Mutations in an antibody Fv against a YCII-related domain-containing protein

The target was a YCII-related domain-containing protein from Actinomycetes.

Target sequence: MWIVELAFTAAPERLAARPAHRERLTELHAAGIVRTAGPLADDSGAVIVLDVPGRAAVDEFLAADPYFRVPGVEVCGVREWRPFLG

Starting Fv, numbered sequentially along each chain: VH: QVQLQQSGPRLVRPSQTLSLTCAISGDSGSSLIYDWSWIRQSPSRGLEWLGRTWNTPDLKDDYAVSVKSRITVNPDTSRNQFTLQLNSVTPEDTALYYCARALYLRLLGFLGFDYWGQGTLVTVSS VL: QSALTQPASVSGSPGQSITISCTGTSSDIGGHNSISWYQQHPDKAPKVLLYEVRRRPSGVSSRFSGSKSGNTASLTISGLQAEDQADYHCSSLTKDNLLVFGGGTKLTVL

The two are predicted to dock like this:
Amino acid sequence: MWIVELAFTAAPERLAARPAHRERLTELHAAGIVRTAGPLADDSGAVIVLDVPGRAAVDEFLAADPYFRVPGVEVCGVREWRPFLG
Amino acid sequence: QVQLQQSGPRLVRPSQTLSLTCAISGDSGSSLIYDWSWIRQSPSRGLEWLGRTWNTPDLKDDYAVSVKSRITVNPDTSRNQFTLQLNSVTPEDTALYYCARALYLRLLGFLGFDYWGQGTLVTVSS
Amino acid sequence: QSALTQPASVSGSPGQSITISCTGTSSDIGGHNSISWYQQHPDKAPKVLLYEVRRRPSGVSSRFSGSKSGNTASLTISGLQAEDQADYHCSSLTKDNLLVFGGGTKLTVL
Repeated sequence: MWIVELAFTAAPERLAARPAHRERLTELHAAGIVRTAGPLADDSGAVIVLDVPGRAAVDEFLAADPYFRVPGVEVCGVREWRPFLG
Repeated sequence: QVQLQQSGPRLVRPSQTLSLTCAISGDSGSSLIYDWSWIRQSPSRGLEWLGRTWNTPDLKDDYAVSVKSRITVNPDTSRNQFTLQLNSVTPEDTALYYCARALYLRLLGFLGFDYWGQGTLVTVSS
Repeated sequence: QSALTQPASVSGSPGQSITISCTGTSSDIGGHNSISWYQQHPDKAPKVLLYEVRRRPSGVSSRFSGSKSGNTASLTISGLQAEDQADYHCSSLTKDNLLVFGGGTKLTVL
């Protein structure tokens, strides 16, 4: 399991890119690749939890979605974790 | 949200071409890569994969060996749909025909057919 | 004559575990992890249960599990329930990136 952490700054490009990004996450969630995802309550960032075998798959996930490269989005963390609950 | 809606004739004469269309709704032209396949089912042969196209021109179509000489699967990505053409049909082509979609991810590969059409029972008879 | 071999039928009682086998060759199941399982109720389209041997899409019960050893893939259904009565199909990619299906297995819940 992998945690991807995002930090947001004010940029209209982020909000413009968000619908396509959310559609992509919805499809990957239905497939069981994205376990869960959502913005922080203050909208300062987001968390995406991935069920993938390793860092190479996380990097492919990040590279395939242009949202992660638009102004106003920074990938500030990529960490492997081993949940014992959920 | 994603739905596959099939259309086409249910009765086809021997030696003619069977043509079916599958329209995909609820998919807004995602950047993901999808396998768009036709699969048929009969009591004697069970499920039989016939062939695929893709929602991108970058990947090659593939066809089952048993029908390769008679089949074409064509994409129409602008209308989010795809078609089956099966030439020179015989009564052995009588089956329930499904279209189906599968997600393809480069590192994880083929993720199985997650959405299927409603099925079209095609009878090949004089 | 399907490319993959499944038992024609299996049965079990509610609460039991059952396993359905799917046997192929080194050119499909033995050479790939692109193996999927589908559940099909009467008069309905198949529904994917597992892909990549053991991965479950969201919404599929954890009672469904998968494994592979050599040229044989297995679907295990634990805690058998009446609604599990259906046909079950396996599929695999081949070395040539084609798809093949098993002949299907009818599960009866007693």

All structures were predicted, and the binding outcomes were computed from them rather than measured.

1. The first variant carried heavy-chain R101K and L111F, both in CDR-H3. R101 had formed a salt bridge with target E27, while L111 had only grazed target A31 and I33. Introducing the pair was predicted to lower binding, so the starting Fv remained the template, the best design so far. The variant could not be placed reliably on the target. A shorter reach toward E27 or crowding by the new ring may have been responsible, but the two effects were not separated.

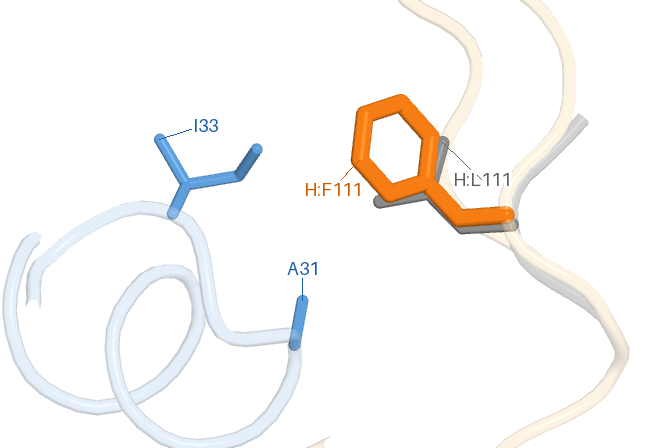
Heavy-chain L111F beside target A31 and I33, with the old side chain in gray, the new one in orange and target residues in blue. The close-ups each come from a single predicted structure, whose polar contacts are dashed; the text follows the consensus of the predictions, so the two can differ.

2. Heavy-chain S31T added a methyl group to a CDR-H1 serine that hydrogen-bonded to target R24. The variant was modelled as neither a stronger nor a weaker binder than the template and was not retained. T31 made the same hydrogen bond, so keeping a small hydroxyl-bearing side chain probably preserved the interaction.

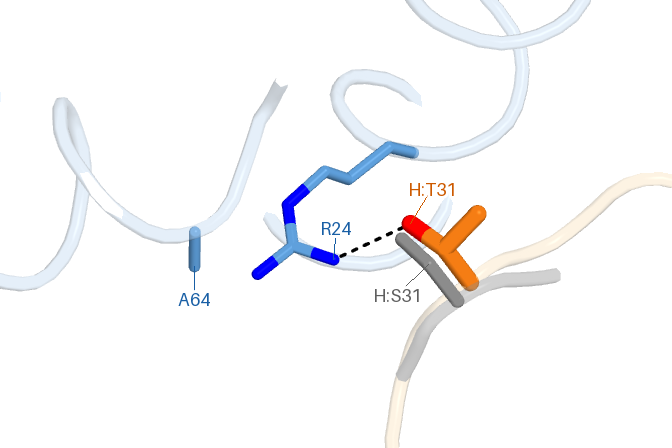
Heavy-chain S31T with target R24 and A64.

3. Heavy-chain L108I altered a CDR-H3 leucine that lay against target I33 and P53. Versus the template, it was predicted to bind better, and it became the new template. I108 kept both contacts and added target V52, while light-chain R55 gained a salt bridge with target D51. Branching closer to the backbone probably fitted this hydrophobic patch of target loops more snugly.

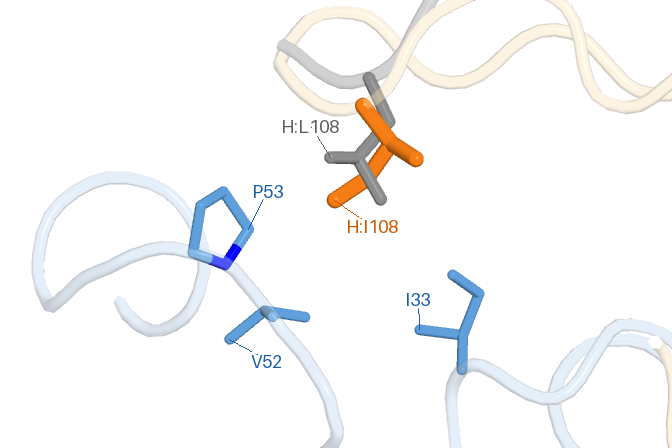
Heavy-chain L108I with target I33, V52 and P53.

4. Heavy-chain G29R and S30Y enlarged two CDR-H1 residues. Both had brushed target E23, and S30 also target R24. The pair likely left complex formation essentially unaffected and was not carried forward. Neither new side chain held a consistent target contact. Nearby, heavy-chain S28 gained a backbone hydrogen bond to target E27, and heavy-chain S31 and Y34 settled against target R24 and E27, respectively. Heavy-chain D114 also no longer sat near the like-charged E27. These apparently helpful changes did not explain the neutral result.

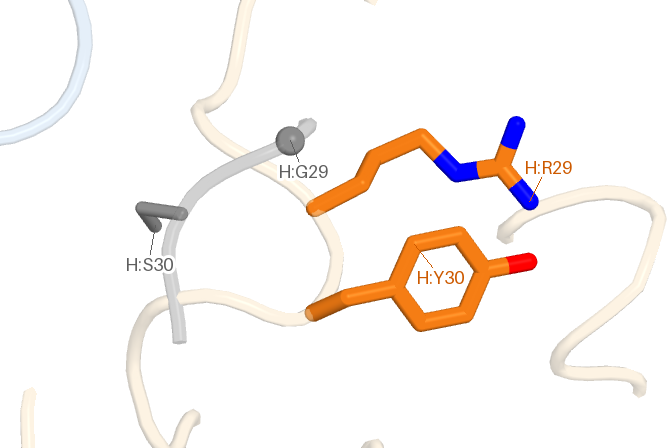
Heavy-chain G29R and S30Y, with the old binder laid onto the new pose and no target residue near enough to draw.

5. Light-chain R55G removed a CDR-L2 side chain that had formed a salt bridge with target D51 and a hydrogen bond to its backbone. Introducing it was predicted to lower binding sharply, and the template was kept. No dependable binding pose emerged. Glycine could supply neither side-chain interaction and may also have loosened the loop.

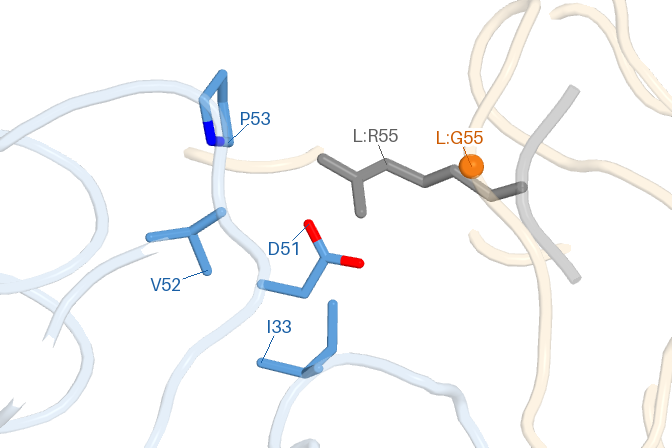
Light-chain R55G with target I33, D51, V52 and P53.

6. Heavy-chain S31W and L32E were combined in CDR-H1, where S31 had hydrogen-bonded to target R24 and L32 had rested on target R24 and E27. Built from the template, this variant was the weaker predicted binder and was set aside. W31 lay against target R24, A64 and D65, but E32 found no stable partner. Heavy-chain Y34 gained contact with target E27, whereas heavy-chain I108 lost target P53 and light-chain R55 lost its salt bridge. Loss of the hydroxyl and placement of an acid near E27 were both plausible causes.

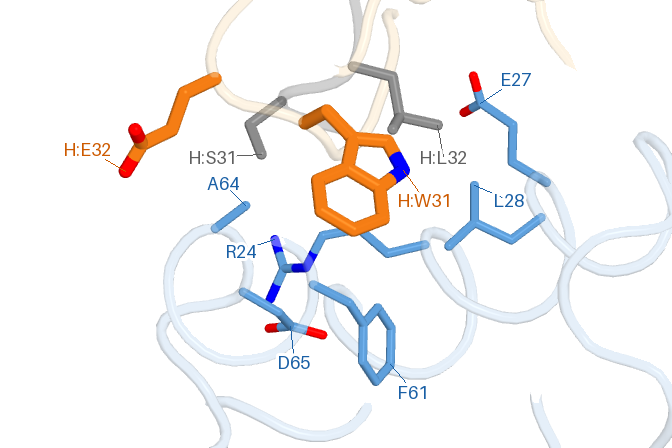
Heavy-chain S31W and L32E with target R24, E27, A64 and D65 among the surrounding residues.

7. Heavy-chain S31Y changed only the serine that hydrogen-bonded to target R24. Versus the template, it was expected to bind worse and was dropped. Y31 touched target P66 instead of bonding to R24, and a new backbone hydrogen bond from heavy-chain L107 to target E60 evidently did not compensate. Unlike threonine, tyrosine probably held its hydroxyl too far out to stand in for serine.

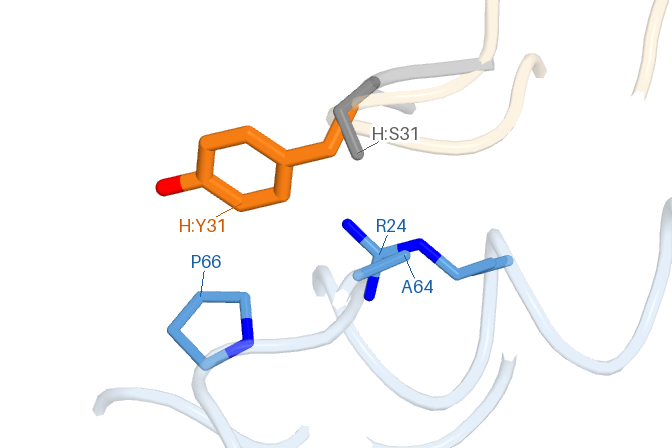
Heavy-chain S31Y with target R24, A64 and P66.

8. Heavy-chain G29Y put an aromatic ring on the CDR-H1 glycine that had made marginal contact with target E23. It likely disfavored complex formation, and the template stood. Y29 made no lasting target contact, although heavy-chain L111 gained packing against target I33. The contacts did not account for the decline, which may have reflected a change in loop shape.

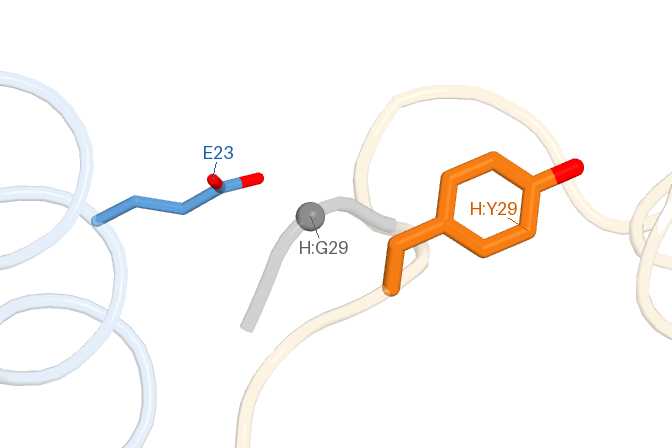
Heavy-chain G29Y with target E23.

9. Light-chain S58L replaced a CDR-L2 serine that touched target H29 and A30, hydrogen-bonded to the H29 backbone and shared a backbone-to-backbone hydrogen bond with A30. Introducing it left predicted binding about the same, and it was not adopted. L58 retained the packing and the bond with A30, but the bond to H29 disappeared, as did the salt bridge between light-chain R55 and target D51. The position probably relied more on its backbone and packing than on its hydroxyl.

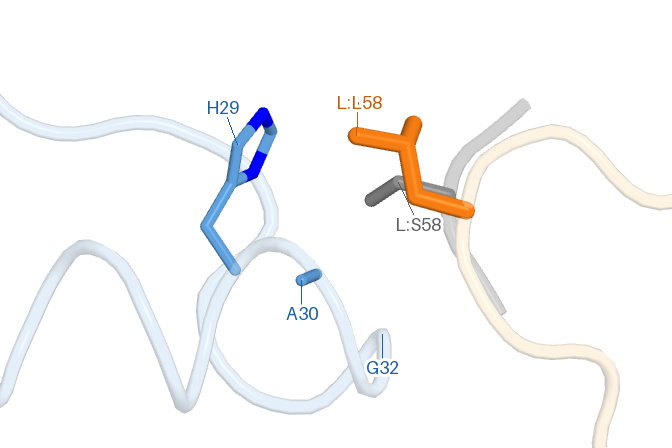
Light-chain S58L with target H29, A30 and G32.

10. Heavy-chain G29I was paired with light-chain P57Y in CDR-L2. G29 had skimmed target E23, and P57 had lightly touched target A30, A31 and G32. The resulting variant was modelled as a much weaker binder than the template and was discarded. Its pose was too uncertain to assign contacts. Glycine and proline both have unusual backbone preferences, so either replacement could have distorted its loop.

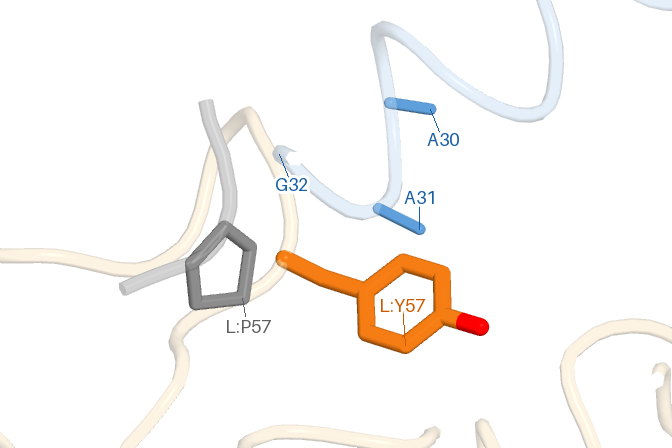
Light-chain P57Y with target A30, A31 and G32.

11. Heavy-chain L103N was combined with the reversion I108L in CDR-H3. L103 had been in slight contact with target L28 and A31, and I108 had covered target I33, V52 and P53. Versus the template, the pair was predicted to bind far worse and was rejected. No reliable complex was obtained. The reversion undid the gain of variant 3, and a polar asparagine beside nonpolar target residues may have added to the cost.

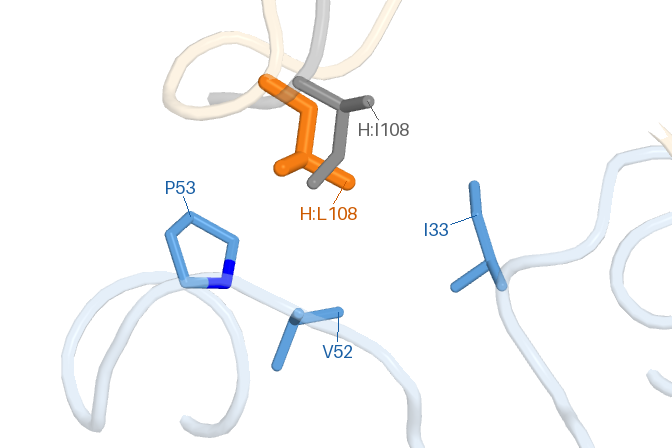
Heavy-chain I108L with target I33, V52 and P53.

12. Heavy-chain G29I was next made alone, at the glycine bordering target E23. It likely disfavored complex formation strongly and was not kept. Again the Fv had no well-defined placement, showing that G29I could cause a large predicted loss without light-chain P57Y. The loop may have accommodated a β-branched residue especially poorly, since tyrosine had cost less and arginine had been tolerated alongside heavy-chain S30Y.

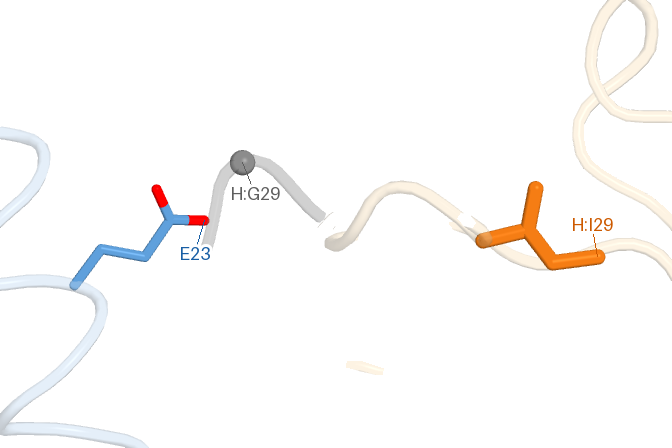
Heavy-chain G29I with target E23, the variant laid onto the earlier design's pose.

13. Heavy-chain R101Y and L107W placed two aromatic residues in CDR-H3. R101 had formed the salt bridge with target E27, and L107 had lain against target A56 and A57. Introducing them lowered computed binding, leaving the template unchanged. Y101 had no consistent target contact. W107 reached target I33, A57, E60 and F61, but heavy-chain L105 lost target I33 and heavy-chain I108 lost target V52 and P53. The missing salt bridge, displacement of neighbors by tryptophan, or both probably outweighed the added packing.

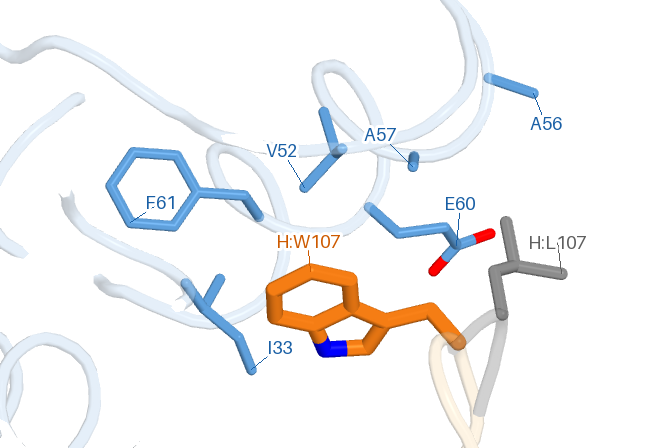
Heavy-chain L107W with target I33, V52, A56, A57, E60 and F61.

14. Heavy-chain L105F and R106K changed adjacent CDR-H3 residues. L105 had contacted target L28 and I33, while R106 had scarcely reached target E60. Built from the template, this variant was by far the stronger predicted binder and replaced it. F105 lay against target L28 and E60, and heavy-chain K106 and L107 both made backbone hydrogen bonds to E60. Heavy-chain Y34 gained packing with target E27 as heavy-chain L32 lost it. Heavy-chain I108 gave up target P53 and took over target A57 from L107. The larger ring may have seated the loop with its backbone facing E60, although this variant alone could not apportion the credit.

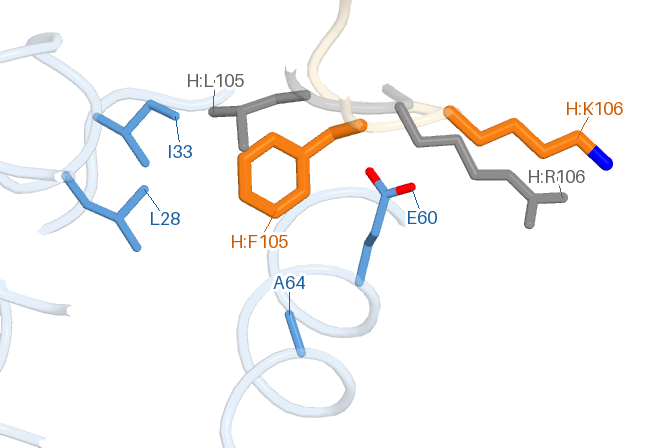
Heavy-chain L105F and R106K with target L28, I33, E60 and A64.

15. Heavy-chain S31D and L107F were made on the new template. Here S31 only grazed target R24 and A64, while L107 touched target A56 and E60 and made a backbone hydrogen bond to the latter. Versus the template, the pair was predicted to bind worse and was not retained. D31 formed a salt bridge with R24 and touched target P66, and F107 kept the leucine's contacts while adding target A57. Heavy-chain L32 shifted from target R24 to L28. That shift or the bulkier ring may have carried a cost, but the contacts gave no clear explanation.

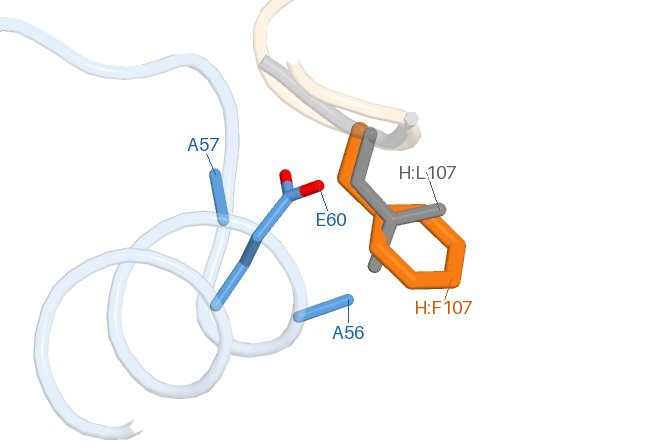
Heavy-chain L107F with target A56, A57 and E60.

16. Heavy-chain S31D was then paired with Y34K, also in CDR-H1. S31 had sat at the fringe of target R24 and A64, whereas Y34 had both leaned on and hydrogen-bonded to target E27. The pair likely disfavored complex formation by a wide margin, and the template was kept. D31 again formed a salt bridge with R24 and heavy-chain L32 gained target L28, but K34 hardly reached E27. A complementary charge apparently could not replace the tyrosine's ring and hydroxyl, though a cost from S31D was not excluded.

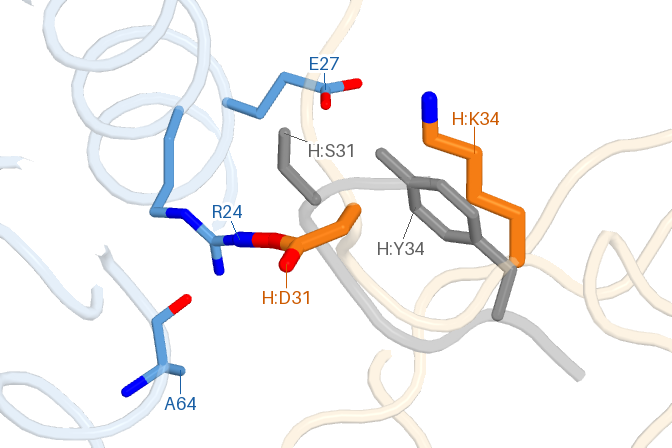
Heavy-chain S31D and Y34K with target R24, E27 and A64.

17. Heavy-chain F105L restored leucine where phenylalanine had lain against target L28 and E60, leaving heavy-chain K106 in place. Introducing it was predicted to lower binding greatly, so F105 was retained. L105 returned to target L28 and I33. Heavy-chain I108 lost its contact with target A57 and its backbone hydrogen bond to E60, and packing against target E27 passed from heavy-chain Y34 back to L32. This single mutation pointed to F105 as the main source of the gain in variant 14, probably because the ring also helped position the neighboring interface residues.

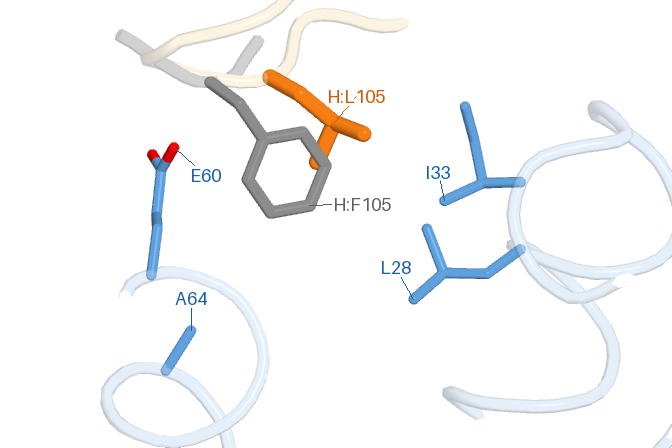
Heavy-chain F105L with target L28, I33, E60 and A64.

The best design was variant 14, which carried heavy-chain L105F, R106K and L108I. It was predicted to bind far better than the starting Fv, with moderate confidence in the modelled interface.

Final Fv: VH: QVQLQQSGPRLVRPSQTLSLTCAISGDSGSSLIYDWSWIRQSPSRGLEWLGRTWNTPDLKDDYAVSVKSRITVNPDTSRNQFTLQLNSVTPEDTALYYCARALYFKLIGFLGFDYWGQGTLVTVSS VL: QSALTQPASVSGSPGQSITISCTGTSSDIGGHNSISWYQQHPDKAPKVLLYEVRRRPSGVSSRFSGSKSGNTASLTISGLQAEDQADYHCSSLTKDNLLVFGGGTKLTVL

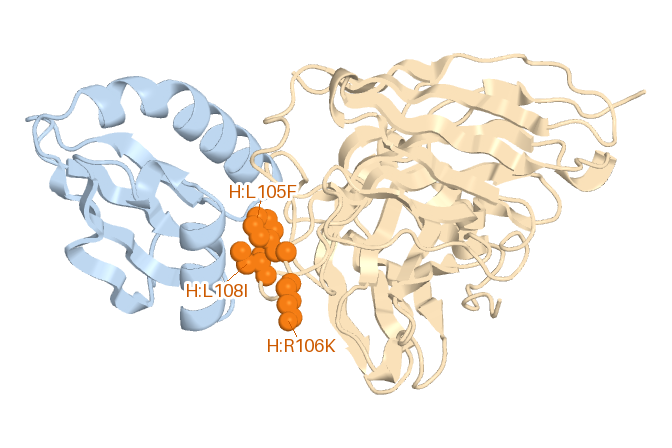
The whole final complex, with the target in pale blue, the binder in pale orange and the side chains that differ from the start as orange spheres.

Overall, the predictions favored a closely fitted hydrophobic CDR-H3 over target L28, I33, V52, A56 and A57. In the heavy chain, this meant phenylalanine at 105, isoleucine at 108 and leucines retained at 103, 107 and 111, with the backbone of residues 106 to 108 hydrogen-bonding to target E60. Target E27 was best served by heavy-chain R101 for a salt bridge and Y34 for packing and a hydrogen bond, although both were replaced only in double mutants. In the light chain, the predictions favored arginine at 55 against target D51. Light-chain framework Y51, never mutated, bonded to the backbone of target A31, while light-chain position 58 accepted serine or leucine with its backbone bond to target A30 intact.

The predictions argued against removing the light-chain R55 side chain, returning heavy-chain F105 to leucine, placing isoleucine or tyrosine at heavy-chain 29, and putting a bulky aromatic at heavy-chain 31, where serine or threonine sufficed. Variants with larger rings at heavy-chain 107 or an added salt bridge to target R24 also fared worse in the combinations tried, suggesting that preserving the fit of the loops mattered more than adding contacts.